# A nanobody against a DUF4911 domain-containing protein

The starting design is a 126-residue nanobody that sits against a largely helical face of a DUF4911 domain-containing protein from Bacteria candidate phyla. All structures and binding effects here are computed, and none has been measured.

Target sequence: MKNPVEPPEDTVALFVEMNEKDVHFLEMIIIAYDGVAHLRRDWFERDGRRFFKILVSPDLVDELRRILDNTKKYIQIGEIRTSL

Starting nanobody: DVQLVESGGGLVQAGGSLRLSCAASGFTSNSPTMYWGRQAPGKGREWVSGIHIKIGITAYASSVKGRFTISRDNAKNTLYLQMNNLKPEDTALYYCVKPEDPDENTRRDGYFIDYWGQGTQVTVSS

This is the structural model for those sequences.
Amino acid sequence: MKNPVEPPEDTVALFVEMNEKDVHFLEMIIIAYDGVAHLRRDWFERDGRRFFKILVSPDLVDELRRILDNTKKYIQIGEIRTSL
Amino acid sequence: DVQLVESGGGLVQAGGSLRLSCAASGFTSNSPTMYWGRQAPGKGREWVSGIHIKIGITAYASSVKGRFTISRDNAKNTLYLQMNNLKPEDTALYYCVKPEDPDENTRRDGYFIDYWGQGTQVTVSS
């Protein structure tokens, strides 16, 4: 049984191109930043590419982008989009 | 069969140390991460620490950083949590956690489960 998750009312979404094998690693990085964002573990496919949704407060988008950029040292992160 | 069996809990005075172990078996996961979680009386589940078991990168909740160390013995398929300088607020049931792999059937948001063991009790007295 899966636990439902409701997004906070004022979050925005980023869609991050990445491989599903790396999703739990990115999750633990994000959690360690004291709830900067919420990474969804399911993915969306567009043109054969997989995107994972991250919900983040508008005030924290720049911090999240810096975390993602630094995480590229360890995993392949492709395009980051605001919509699919 | 996925099995997660925690051990090493106990009663300890504040300032003391404990080492928790988790014997893990039966995984067919392509995602090589594992976590420790805990649940204190009357509180929700709290993520404590995580490790990528192949590259060895670790992460910690701010409440335990500098005091707790997650590690893994890949040969024994055993996860550890070394807990130093324990405080009464660390009192909780501690769980070894394996996150559910994403798949096509879970593509919609929000309905994930992590697989938690039975837990091992840590009690820190003043």
């Amino acid at each position: 049984m899966k636990n439902p998750v409701e997004p906070p009312e004022d979050t925005v979404a980023l869609f991050v191109e990445m491989n599903e094998k790396d999703v739990h690693f990115l999750e633990m990085i994000i959690i360690a930043y004291d709830g900067v964002a919420h990474l969804r573990r399911d993915w969306f496919e567009r043109d054969g590419r997989r995107f994972f949704k991250i919900l983040v407060s508008p005030d924290l988008v720049d911090e999240l982008r810096r975390i993602l950029d630094n995480t590229k040292k360890y995993i392949q992160i492709g395009e980051i989009r605001t919509s699919l | 069969d996925v099995q997660l069996v925690e051990s090493g809990g106990g009663l300890v005075q504040a300032g003391g140390s404990l080492r928790l172990s988790c014997a893990a078996s039966g995984f067919t996961s392509n995602s090589p991460t594992m976590y420790w979680g805990r649940q204190a009386p009357g509180k929700g589940r709290e993520w404590v620490s995580g490790i990528h078991i192949k590259i060895g990168i670790t992460a910690y909740a701010s409440s335990v950083k500098g005091r707790f160390t997650i590690s893994r013995d890949n040969a024994k398929n055993t996860l550890y949590l070394q807990m130093n300088n324990l405080k009464p607020e660390d009192t909780a049931l501690y769980y070894c956690v394996k996150p559910e792999d994403p798949d096509e059937n879970t593509r919609r948001d929000g309905y994930f489960i992590d697989y938690w063991g039975q837990g091992t009790q840590v009690t820190v007295s003043s």

Numbering runs sequentially along each chain, without an antibody scheme. The binder's CDR1, CDR2 and framework residue W47 cover a hydrophobic patch formed by the target's F25, M28, I31, A32 and Y74. CDR3 runs past the target's H24 and E20 to the loop carrying R41. Each variant adds one substitution to the baseline, the best design so far.

## T33V

The complex with T33V is likely tighter than with the starting design. In CDR1, threonine rests against the target's H24, and valine keeps that contact while adding F25. Trading a hydroxyl for a methyl barely changes the size, but probably suits the aromatic neighbour better. V33 is carried forward.

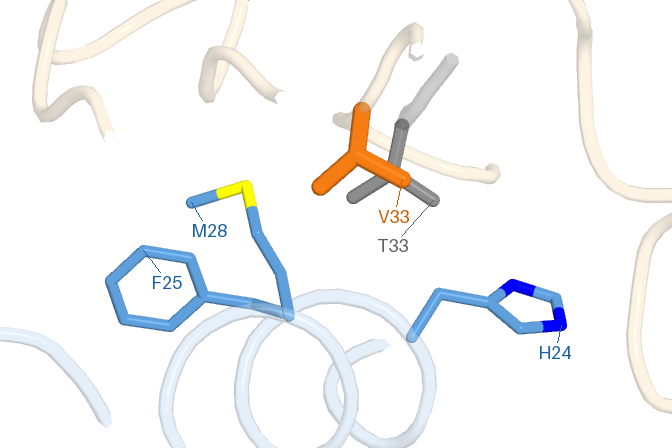
T33V beside target H24, F25 and M28, with the old side chain in gray, the new one in orange and target residues in blue. Here and below, any dashes link polar atoms that lie close in one sampled model; the text follows the consensus of the predictions, so the two can differ.

## G50F

The predicted effect of G50F is much weaker binding. This CDR2 glycine only grazes the target's M28, whereas phenylalanine lies against both F25 and M28. The pose shifts, however, and although binder F112 gains target H24, the binder loses its Y35 hydrogen bond to the H24 backbone, its A59 contact with M28 and its S62 hydrogen bond to D34. There seems to be too little room for a ring.

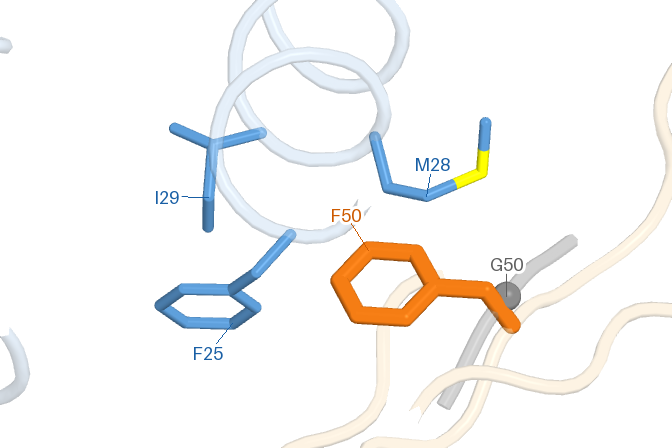
G50F with target F25, M28 and I29.

## D114E

Following D114E, predicted binding is reduced. The CDR3 aspartate forms a salt bridge with the target's R41, while glutamate, one methylene longer, loses it and merely brushes target M1. In the shifted pose, binder F112 gains H24, but Y35 loses M28 and its bond to the H24 backbone. Keeping the charge is apparently not enough.

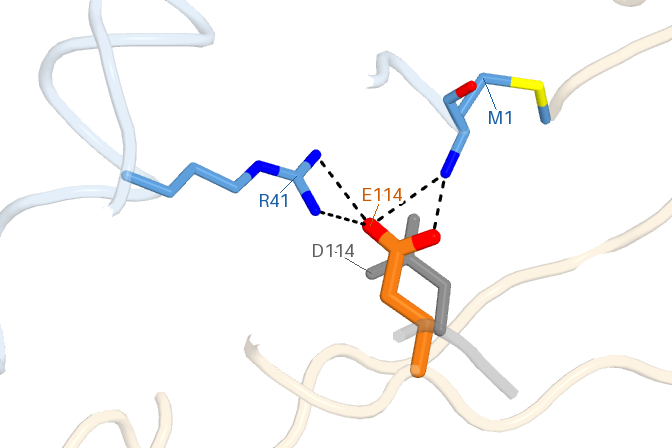
D114E with target M1 and R41.

## P99L

Given P99L, the nanobody will likely bind far worse. Proline sits against the target's H24 near the start of CDR3. The leucine variant cannot be placed reliably, so there are no new contacts to interpret, though proline's compact ring and restricted backbone may help shape the loop.

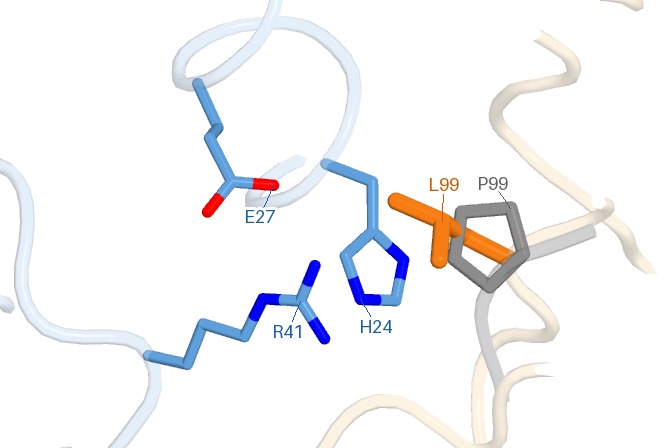
The P99L variant laid onto the earlier pose, with target H24, E27 and R41.

## Y35F

Versus the baseline, Y35F is predicted to bind much worse. The CDR1 tyrosine hydrogen-bonds to the target's E27 and H24 backbone while leaning on M28. Without the hydroxyl, the binder adopts a different pose, with the ring against F25 and Y74. Those hydrogen bonds probably set the register of the interface.

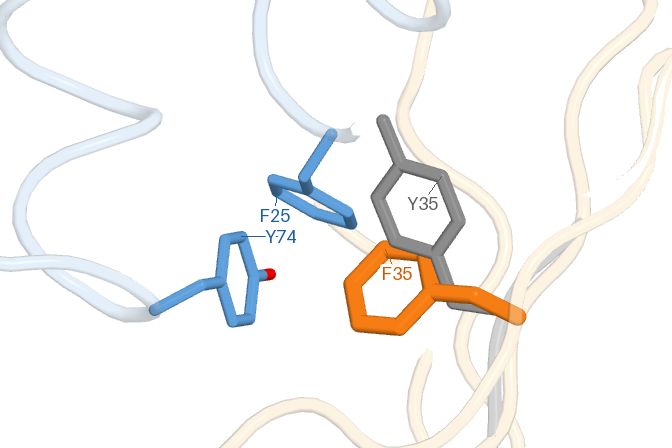
Y35F with target F25 and Y74, the old binder laid onto the new pose.

## N105P

The complex bearing N105P is likely tighter than the baseline's. This CDR3 asparagine has no consistent target contact, whereas proline settles against the target's W43. Proline stacks well on aromatic rings and may also stiffen the loop. The gain comes despite a shift that costs binder E100 its backbone hydrogen bond to H24, takes P102 off V23 and brings binder D103 near the like-charged E20. P105 joins V33 in the baseline.

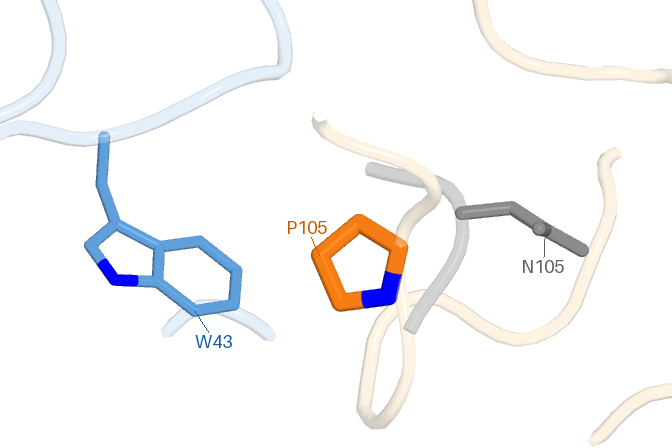
N105P with target W43.

## G110Y

The expected effect of G110Y is a large weakening of binding. The CDR3 glycine lightly touches the target's R40 and D42, and tyrosine finds no lasting partner. Even relief of the close approach between binder D103 and target E20 does not compensate. The loop may need a backbone conformation that glycine adopts most easily.

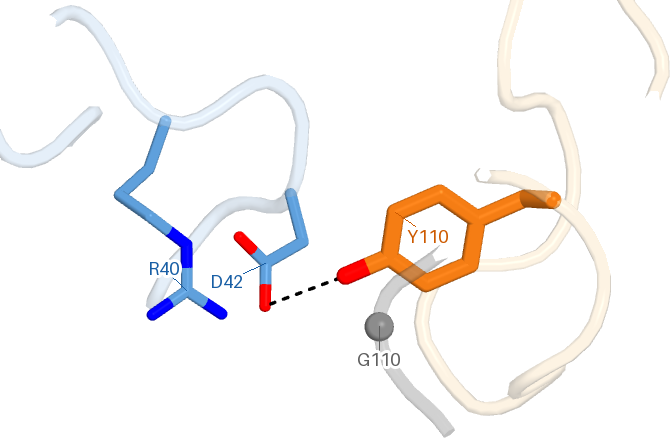
G110Y with target R40 and D42, the old binder laid onto the new pose.

## R107A

With R107A, modelled binding falls sharply. The CDR3 arginine only skims the target's D42 and W43, and alanine makes no regular contact. So small a change in contacts hardly explains the result. Arginine may offer longer-range attraction to D42, or support the acidic CDR3 loop itself.

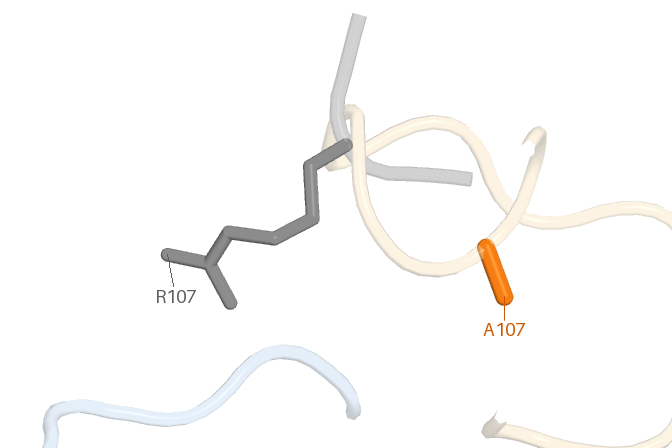
R107A, the old binder laid onto the new pose, with no target residue close enough to draw.

## D114Q

A binder given D114Q will likely bind far worse. Neutral glutamine replaces the salt bridge to the target's R41 with a glancing contact. The pose shifts, and around target H24 the binder gains F112 but loses the S31 hydrogen bond and the P102 contact. Together with D114E, this suggests that R41 needs a carboxylate at aspartate's reach.

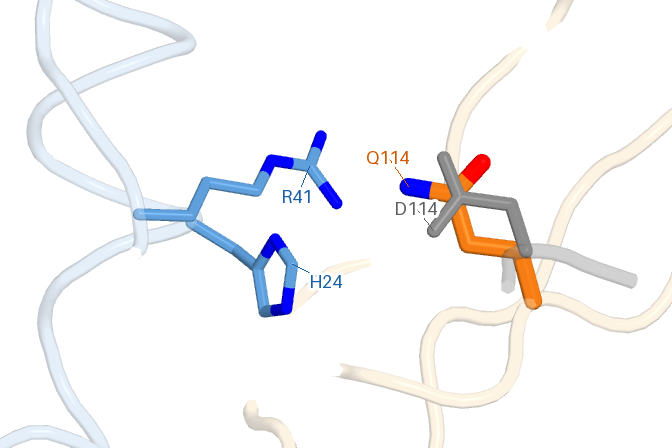
D114Q with target H24 and R41.

## Y35P

Against the baseline, Y35P is expected to bind much worse. Proline can reproduce neither tyrosine's hydrogen bonds to the target's H24 and E27 nor its broad ring against M28, and it may distort the binder's strand. No dependable pose emerges. As with Y35F, the result fits a need for the complete tyrosine side chain.

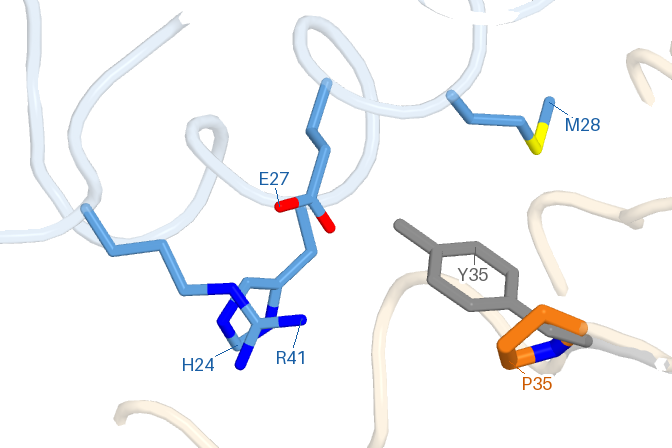
The Y35P variant laid onto the earlier pose, with target H24, E27, M28 and R41.

## I57G

The complex with I57G is likely far looser than the baseline's. The CDR2 isoleucine covers the target's F25 and Y74, while glycine manages only a faint contact with M28. As the pose shifts, binder I55 also leaves Y74. The two isoleucines appear to work together as a hydrophobic cover for these rings.

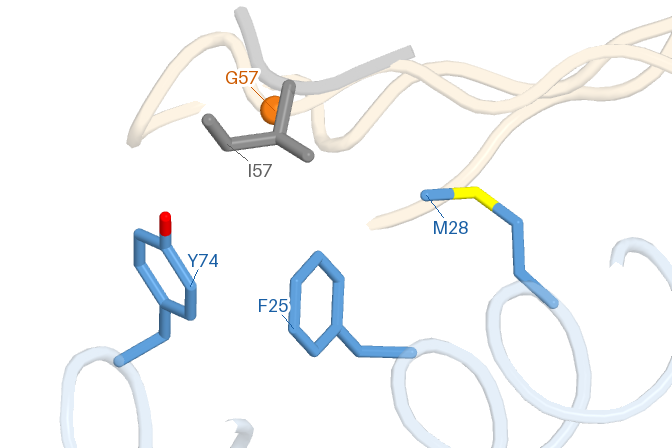
I57G with target F25, M28 and Y74.

## P102F

The predicted result of P102F is much weaker binding. The CDR3 proline contacts the target's H24, and phenylalanine spreads over E20, V23 and H24. But the pose moves, breaking binder Y35's hydrogen bond to E27 and binder D114's salt bridge to R41. The extra surface probably cannot repay the loss of both polar anchors.

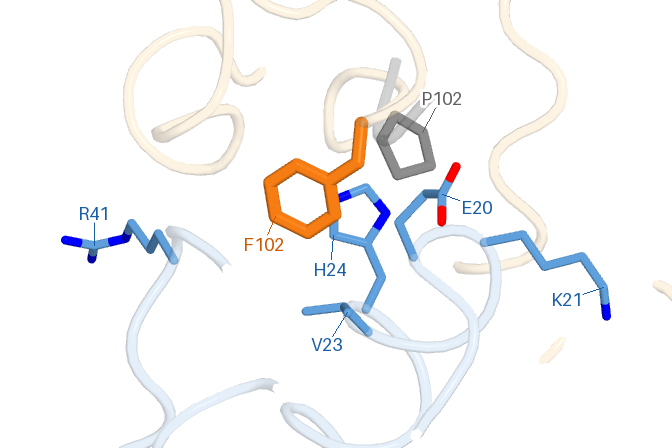
P102F with target E20, K21, V23, H24 and R41.

## R107L

Following R107L, predicted binding is greatly reduced. Leucine keeps some of arginine's bulk but does not hold its light contacts with the target's D42 and W43. Binder E100 regains its backbone bond to H24 and P102 returns to V23, so the contacts again explain little. Like alanine, leucine lacks the charge, which may be what matters.

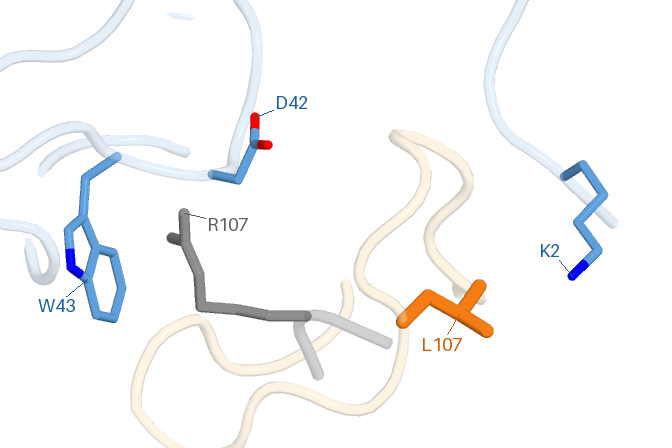
R107L with target K2, D42 and W43.

## D103N

Given D103N, the nanobody will likely bind about as well as before. The CDR3 aspartate lies near the target's acidic E20, and asparagine rests against it without the charge. That ought to ease repulsion, but the penalty may be small at this edge of the site. The baseline keeps D103.

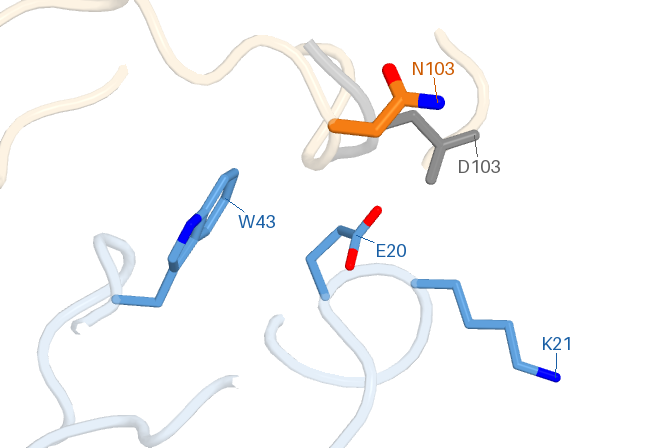
D103N with target E20, K21 and W43.

## G110S

Versus the baseline, G110S is computed to bind far worse. Serine loses glycine's slight contacts with the target's R40 and D42 and establishes none of its own. Since a small side chain fares badly just as tyrosine does, the loop probably needs glycine's backbone freedom or its lack of any side chain.

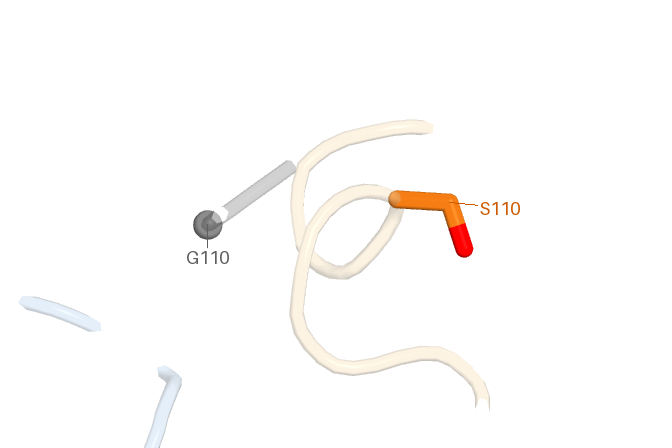
G110S, the old binder laid onto the new pose, with no target residue close enough to draw.

## R107W

The complex carrying R107W is likely much looser than the baseline's. Where arginine skims the target's D42 and W43, tryptophan lies against V23, R41 and W43, and the shifted pose separates binder D103 from E20. On contacts alone this looks attractive. Yet small, aliphatic and aromatic replacements all fare badly, suggesting a role for arginine's charge or hydrogen bonding that hydrophobic contact cannot fill.

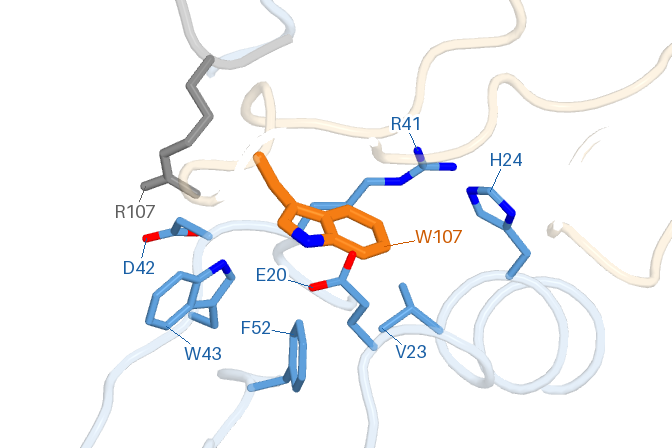
R107W with target E20, V23, H24, R41, D42, W43 and F52.

## The final design

The best design carries T33V and N105P. It is predicted to bind far better than the starting nanobody, and its interface is modelled with confidence.

Final nanobody: DVQLVESGGGLVQAGGSLRLSCAASGFTSNSPVMYWGRQAPGKGREWVSGIHIKIGITAYASSVKGRFTISRDNAKNTLYLQMNNLKPEDTALYYCVKPEDPDEPTRRDGYFIDYWGQGTQVTVSS

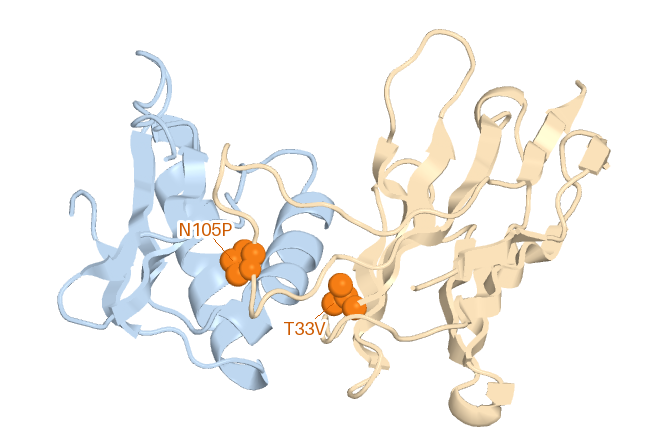
The whole final complex, with the target in pale blue, the binder in pale orange and the substituted side chains as orange spheres.

## What this target wants from a binder

The predictions favor closely fitted hydrophobic side chains over the target's helical patch: binder V33 against H24, F25 and M28, and I55 and I57 against F25 and Y74. Binder W47 covers M28, I31 and A32 as well, though it is never varied. Two polar anchors appear to hold this surface in register, namely tyrosine at binder position 35 for the target's E27 and H24 backbone, and aspartate at 114 for R41.

In CDR3, the predictions favor prolines at 99 and 102 beside target H24 and at 105 against W43. They also favor keeping binder R107 and G110, despite how little either touches the target, while position 103 accepts aspartate or asparagine.

They disfavor altering either anchor, even conservatively, stripping the side chain from binder position 57, or adding bulk at 50, 99 or 102. Large aromatics at 50, 102 and 107 all gain local contacts, yet each shifts the pose and lowers predicted binding. The modelled gains come from compact side chains that meet a target ring while leaving the anchors in place.